Redesigning a minibinder against a HicB family antitoxin

This site asks a binder to cover two kinds of surface at once: strands that set aromatic and aliphatic side chains beside charged ones, and helices that mix amides with leucine and tyrosine. Nonpolar surface has to be buried without stranding the polar groups around it. The target is a type II toxin-antitoxin system HicB family antitoxin from Oscillospiraceae, and the binder is a 93-residue minibinder that meets it with two helices. Every structure and outcome here comes from computational prediction, and none is measured.

Target sequence: MIYSYPGCFFQRPDGKYCVVFSDLNNLAAFGSSFDQALANAVNLLAGYIYNLIMKKERIPEPSDIQTLRPYVGDGYSRAFFQTVNVDVDEYAKYYYNSKTEATVTLPRWLEEYARREQIDISAVIQAYLTERYNKQHTVG

Starting binder sequence: VTKKEYKEFVKEFEDKIIELADKLSPEDMQKFANFPSEYHRLFGIGPRPSESEFDKFLDEFKDVKKNAPDGVKKILEEMLEIMEAFLKLLRRQ

Structure prediction before any mutation:
Amino acid sequence: MIYSYPGCFFQRPDGKYCVVFSDLNNLAAFGSSFDQALANAVNLLAGYIYNLIMKKERIPEPSDIQTLRPYVGDGYSRAFFQTVNVDVDEYAKYYYNSKTEATVTLPRWLEEYARREQIDISAVIQAYLTERYNKQHTVG
Amino acid sequence: VTKKEYKEFVKEFEDKIIELADKLSPEDMQKFANFPSEYHRLFGIGPRPSESEFDKFLDEFKDVKKNAPDGVKKILEEMLEIMEAFLKLLRRQ
């Protein structure tokens, strides 16, 4: 799922940047260059949206970038708006690769069958979920 | 706190935020996700923070520092020193 929000890029005289997403409670990213600030902004945007999805919270509607006016505060030489796009599902897959635990509940006969056969339930679940994810996120 | 002292604090502290952002992994950056935004809200826009607002920000920073990766501990200690020096200036008046 691709999400797009206008970010306000504030450039300092030394070439460093701050990127602010006013639609997302002034979420702010910083970087030593435009490219680094953009990379950090993509990361923070993706993480912010991912957390809203996981908490089942409302995802704010992005502002129309054409209605936005930049402001230049103290310490910045210029400001401009640029749309920042993220694929939140690909972000999660790439950056949240650490293992975590989940609890499953099975009918007793099925749990006993899995134990008797020495079936790794975690491996079975991972294989199925990975296959379903790949079908939804490859080519279409 | 003079206008010059405030601007020096903001520049010095923001330089450390940028240094920190350049060293964090994407996953670790999420653990810090609220802190750069709180900094920007408090120091990047609007009026200068009150002493109580700064104290709250400093307390939040200490919680963030507690859970930080080892690779950024020096930067975080330097940031703490900068904030404590600025707090001393705030309390001078």
């Amino acid at each position: 799922m691709i999400y797009s929000y206008p970010g306000c890029f504030f450039q300092r005289p030394d070439g460093k940047y701050c990127v602010v997403f006013s639609d997302l409670n002034n979420l702010a990213a910083f970087g030593s260059s435009f490219d680094q600030a953009l990379a950090n902004a993509v990361n923070l945007l993706a993480g912010y949206i991912y957390n809203l999805i996981m908490k089942k919270e409302r995802i704010p509607e992005p502002s129309d970038i054409q209605t936005l006016r930049p402001y230049v505060g103290d310490g910045y030489s210029r400001a401009f708006f640029q749309t920042v796009n993220v694929d939140v599902d690909e972000y999660a897959k790439y950056y949240y690769n650490s293992k975590t635990e989940a609890t499953v509940t099975l009918p007793r006969w099925l749990e006993e069958y899995a134990r008797r056969e020495q079936i790794d339930i975690s491996a079975v679940i991972q294989a199925y979920l990975t296959e379903r994810y790949n079908k939804q996120h490859t080519v279409g | 706190v003079t206008k010059k002292e405030y601007k020096e604090f903001v520049k010095e502290f923001e330089d450390k935020i940028i240094e920190l952002a350049d060293k964090l992994s994407p996953e670790d950056m999420q653990k810090f996700a609220n802190f750069p935004s709180e900094y920007h809200r408090l120091f990047g826009i609007g009026p200068r923070p009150s002493e109580s607002e700064f104290d709250k920000f400093l307390d939040e920073f200490k919680d963030v520092k507690k859970n930080a990766p080892d690779g950024v501990k020096k930067i975080l200690e330097e940031m703490l020193e900068i904030m404590e020096a600025f707090l001393k200036l705030l309390r001078r008046q």

Each trial changes the running best, initially the starting binder, and is compared with it.

The first trial is P36M, in the binder's second helix, where proline rests against target F30. The variant is predicted to bind better and becomes the running best. Methionine keeps the F30 contact, while binder E27 gains a hydrogen bond to target S98 and binder R41 loses one to the target's N25 backbone. A flexible side chain may fit the ring better, and removing proline may steady the helix.

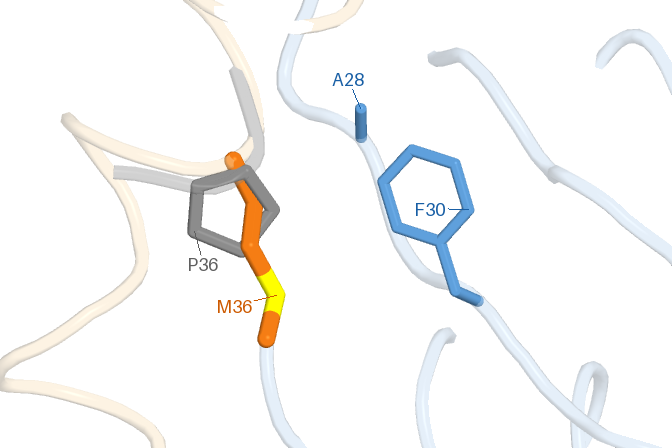
P36M beside target A28 and F30, with the old side chain gray, the new one orange and target residues blue. Throughout, dashed lines are the polar contacts of just the one model drawn; the discussion ignores those that don't recur across predictions.

I18V shortens a first-helix residue lying across target K16, F30, G31 and S32. This binder matches the running best in predicted binding and is not kept. Valine loses F30 but holds the rest, and binder E14 gains a hydrogen bond to target Y76, so the extra carbon seems dispensable.

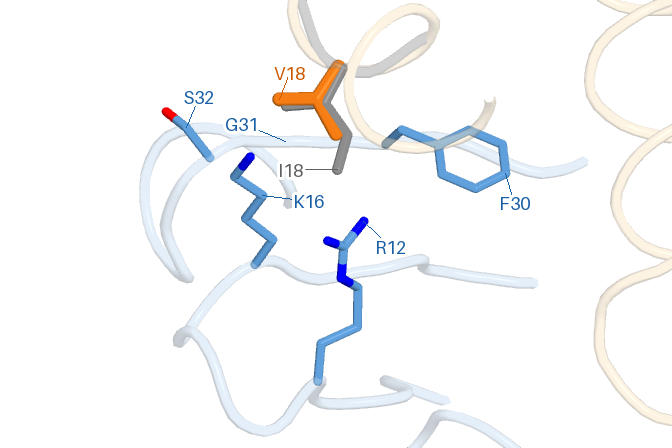
I18V with target R12, K16, F30, G31 and S32.

D15V, I18R and E27I come together. In the first helix, D15 forms salt bridges with target R12 and K16, and I18 touches K16 and F30; in the second, E27 meets target Y96 and S98. With these changes, predicted affinity is far lower, and no reliable pose emerges. Removing an acid and adding arginine beside basic target residues is a plausible cause, though the changes cannot be separated.

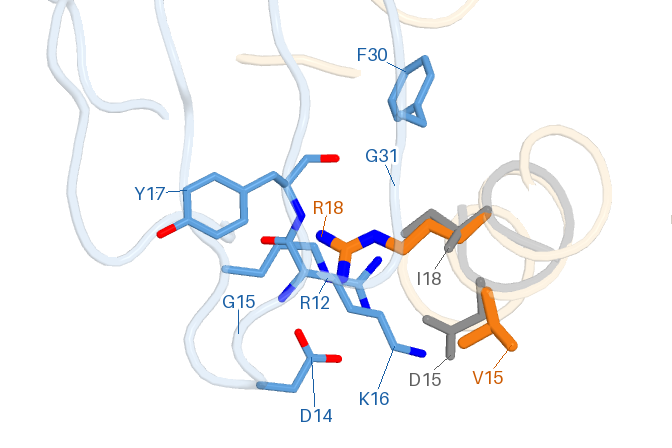
I18R and D15V laid onto the earlier design's pose, near target R12, D14, K16 and F30.

E14I, D22S and E27M replace three acids. First-helix E14 pairs with target R12 and leans on F30, D22 only grazes target S32 and Q36, and E27 meets Y96 and S98. The set is expected to leave binding about as is, and is not adopted. Isoleucine lies against R12 and F30, serine finds no steady partner, and methionine keeps Y96. Binder D15 also loses its salt bridge to R12, so nonpolar packing may be able to stand in for charge pairing there.

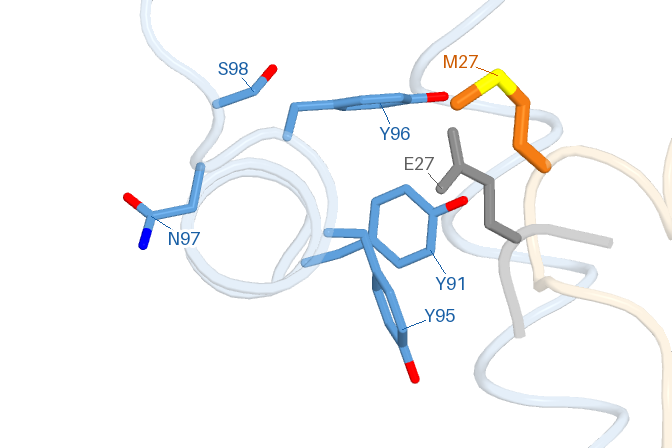
E27M near target Y91, Y95, Y96 and S98.

E14R, D15M and E27D alter both acids facing target R12 and shorten the one reaching target Y96 and S98. Their predicted effect on binding is to reduce it sharply. The binder has no dependable placement, perhaps because a positive charge now faces the target's R12 with neither acid left to offset it.

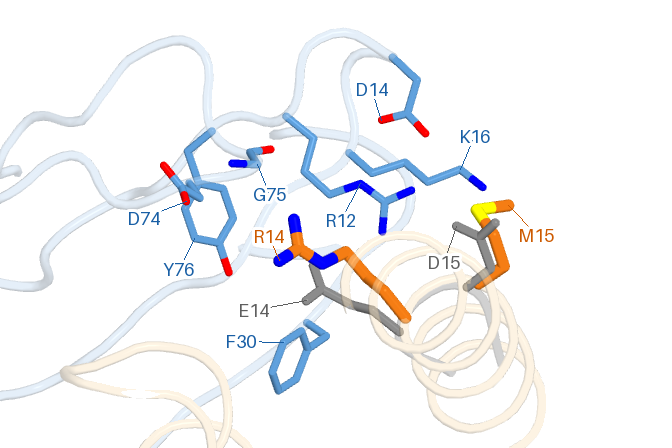
E14R and D15M laid onto the earlier design's pose, near target R12, D14, K16 and F30.

The next trial combines K7R, I17F and P26E. First-helix K7 brushes target D74 and I17 sits on target F30, while second-helix P26 touches target Y95 and hydrogen-bonds through its backbone to N43. The variant is predicted to bind far worse. Its pose is uncertain, leaving no contacts to explain why, although phenylalanine could crowd the target's F30.

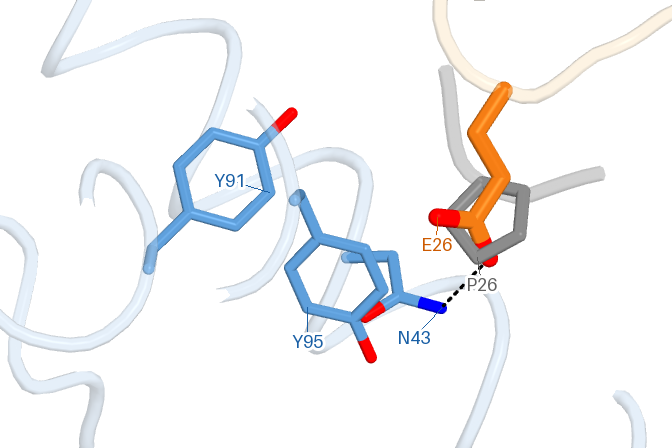
P26E with target N43, Y91 and Y95.

E14Q, A21D and H40R remove the acid paired with target R12, replace a first-helix alanine skimming target F30 and N40, and replace a second-helix histidine resting on target F10, V20 and A28. This binder falls far short of the running best in predicted binding. No trustworthy pose results. Two new charges beside largely nonpolar surface would be costly to bury, which may account for it.

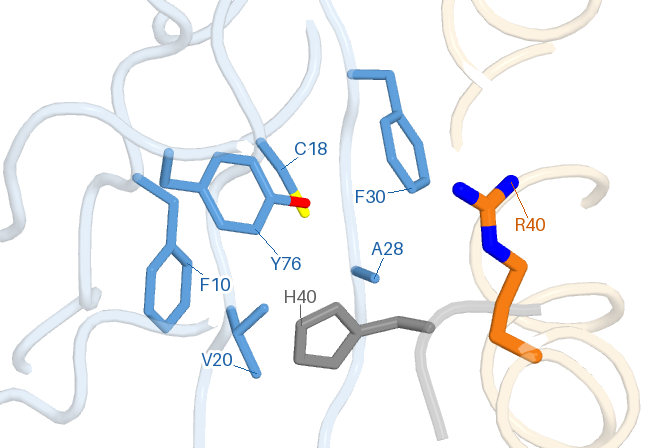
H40R laid onto the earlier design's pose, among target F10, C18, V20, A28 and F30.

A33M enlarges a second-helix residue that hardly reaches target L27 and L44. Once it is in the sequence, computed affinity is about unchanged, and the running best stays. Methionine packs against target L27, L44, G47 and Y48, but binder S37 loses a hydrogen bond to the target's N26 backbone. There appears to be room here, with no net reward for filling it.

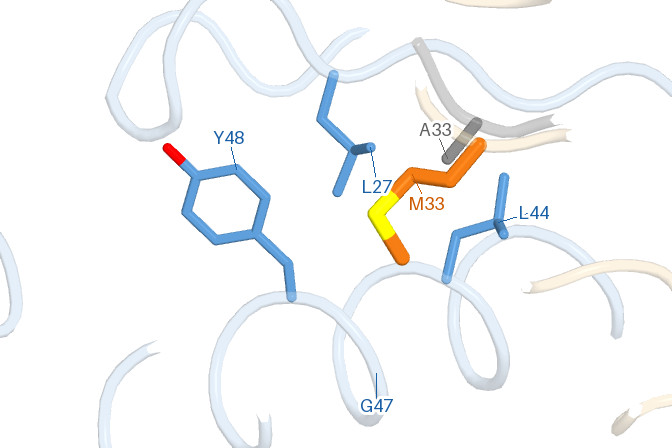
A33M with target L27, L44, G47 and Y48.

D15R, E27D and S37D change the partner of target R12 and K16, the partner of Y96 and S98, and a second-helix serine hydrogen-bonded to the target backbone at N26 and A28. They are expected to weaken binding greatly. The model settles on no clear pose. Arginine could be repelled by the basic pair, and aspartate, unlike serine, cannot donate a side-chain hydrogen bond to a backbone carbonyl.

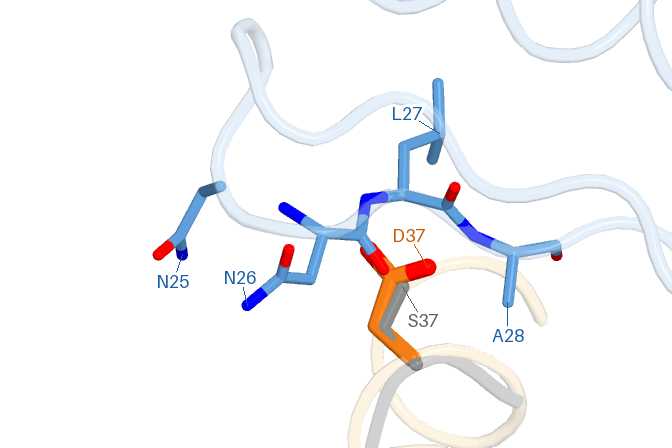
S37D laid onto the earlier design's pose, beside target N25, N26, L27 and A28.

M29T changes a second-helix methionine packed against target N40 and L44. Its predicted effect is to reduce binding. Threonine makes only glancing contact with target N43 and L44, and binder E27 and Q30 lose hydrogen bonds to target S98 and N43. A short, polar side chain probably leaves this spot underfilled.

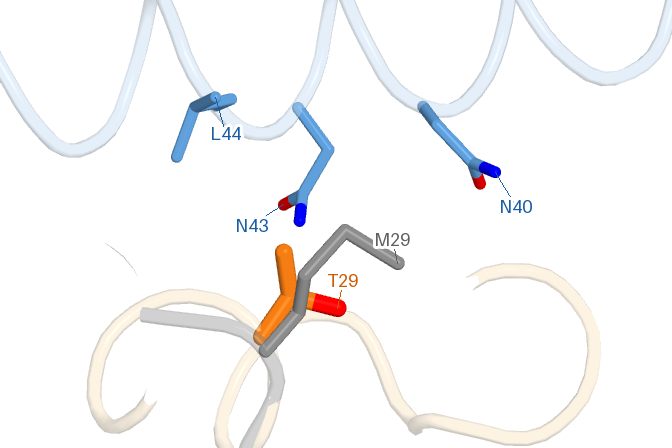
M29T with target N40, N43 and L44.

D22N neutralizes the first-helix acid at the fringe of target S32 and Q36. The variant is predicted to bind about as well and is set aside. Asparagine hydrogen-bonds to target Q36, but such an edge bond may gain little over one with water.

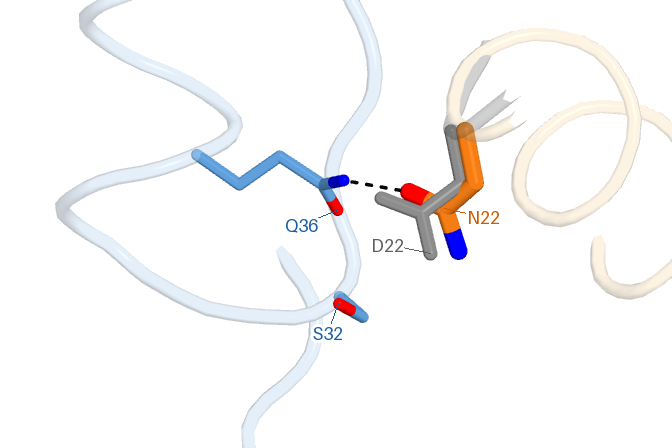
D22N with target S32 and Q36.

P26D replaces the second-helix proline that meets target N43 and Y95. This binder is level with the running best in modelled binding and is not carried forward. Aspartate retains the backbone hydrogen bond to N43 and packs against both residues. That bond evidently needs no proline, and an acid here is not harmful in itself.

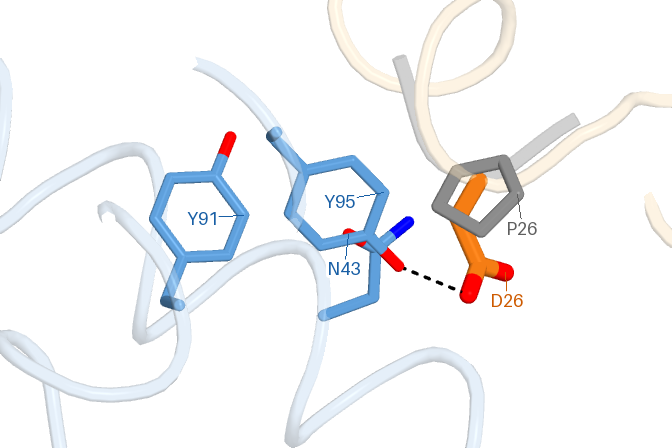
P26D with target N43, Y91 and Y95.

E14Y, D15H and Q30I replace the two acids at target R12 and a second-helix glutamine that touches target Y96 and hydrogen-bonds to both the backbone and side chain of N43. With them in place, expected affinity is far lower. The pose is unresolved; stripping polar partners from both target regions at once may be too much.

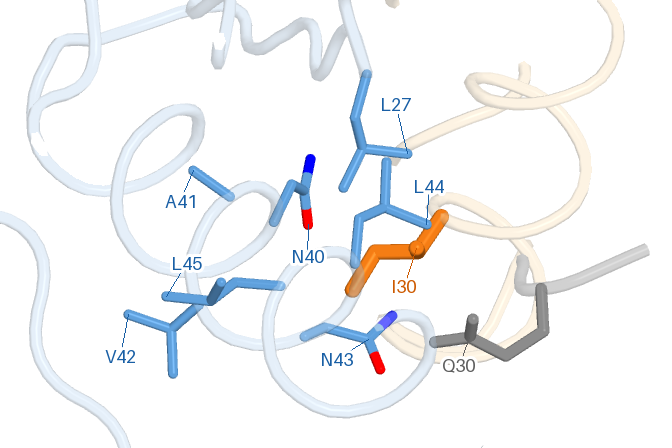
Q30I laid onto the earlier design's pose, near target L27, N40, N43 and L44.

I17D changes only the first-helix isoleucine on target F30. It is expected to weaken binding by a wide margin. Aspartate makes no lasting target contact, and binder E27 and Q30 lose their contacts with target S98 and Y96. A short, charged group is likely a poor cover for the ring, and its effect seems to spread across the interface.

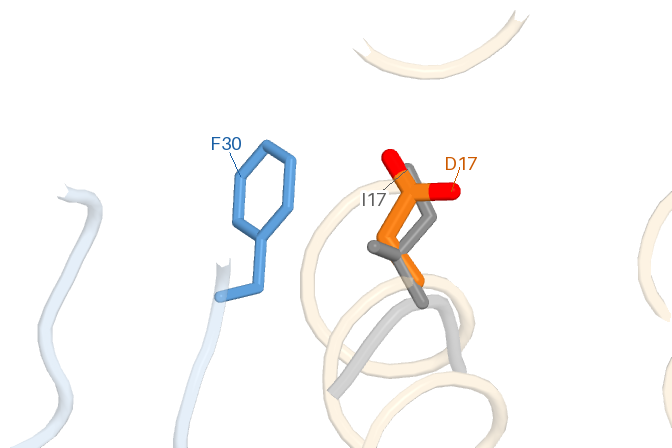
I17D beside target F30.

M29L, S37T and G44R all fall in the second helix. M29 packs against target N40 and L44, S37 bonds to the target backbone at N26 and A28, and G44 scarcely reaches target Y76. Their predicted effect is to improve binding, and all three enter the running best. Leucine covers target N40, N43 and L44, while threonine keeps the A28 bond and packs against L27. Arginine lies along target Y76 and hydrogen-bonds to it and to the D74 backbone, despite the like charge of R12 nearby. Fuller packing and longer reach may both help, but no single change can take the credit.

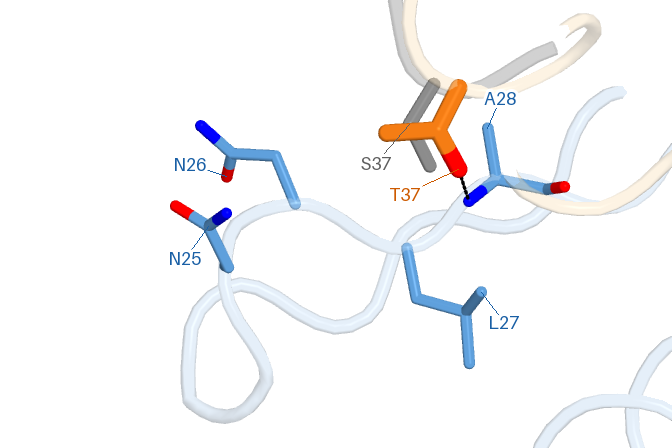
S37T with target N25, N26, L27 and A28.

I18V, M36L and H40Y alter the two residues noted above on target F30 and the histidine over target C18, V20 and A28. The variant is predicted to bind about as well, so the running best stands. Valine again loses F30, leucine holds it, and tyrosine extends to target F10 and N26. Binder K7 also gains a salt bridge to target D74. The contacts do not explain why this broader coverage brings no gain.

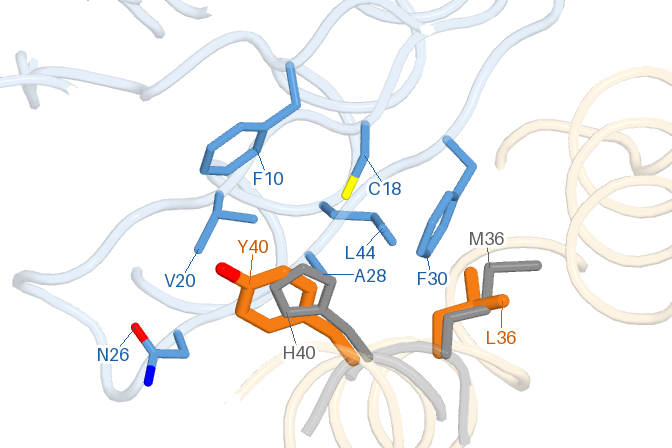
H40Y and M36L with target F10, C18, V20, N26, A28, F30 and L44.

The best design overall carries M29L, P36M, S37T and G44R. It is predicted to bind far better than the starting binder, with a confidently modelled interface.

Final binder sequence: VTKKEYKEFVKEFEDKIIELADKLSPEDLQKFANFMTEYHRLFRIGPRPSESEFDKFLDEFKDVKKNAPDGVKKILEEMLEIMEAFLKLLRRQ

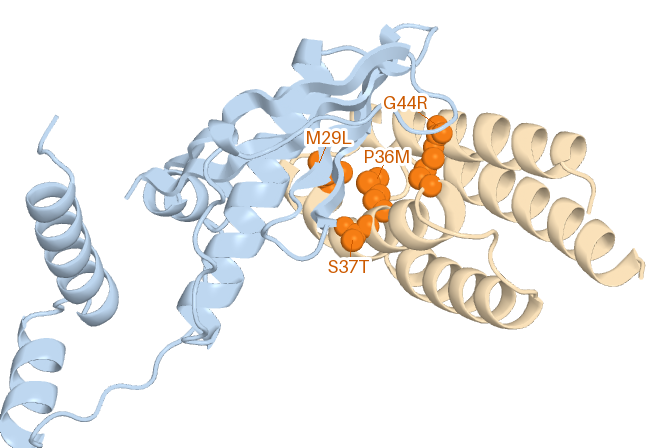
The final complex, with the target pale blue, the binder pale orange and side chains that differ from the start as orange spheres.

The predictions favor nonpolar cover around target F30: isoleucine at binder position 17, methionine or perhaps leucine at 36, and isoleucine or valine at 18. Against target N40, N43 and L44, they favor leucine or methionine at binder 29, with glutamine retained at 30 for hydrogen bonding. The better designs have a small hydroxyl side chain at binder 37 for the target's A28 backbone and a ring at 40 over V20 and A28. Arginine at binder 44 reaches target D74 and Y76, though it is never tested alone.

Binder D15 is worth keeping opposite target R12 and K16, since every variant replacing it has far weaker predicted binding, albeit always alongside other changes. Binder positions 22, 26 and 33 tolerate the single changes tried without gaining from them. The clearest things to avoid are aspartate at binder 17 and threonine at 29. On evidence from combined changes only, the predictions also disfavor arginine at 14, 15 or 18, and new charges at 21, 37 or 40.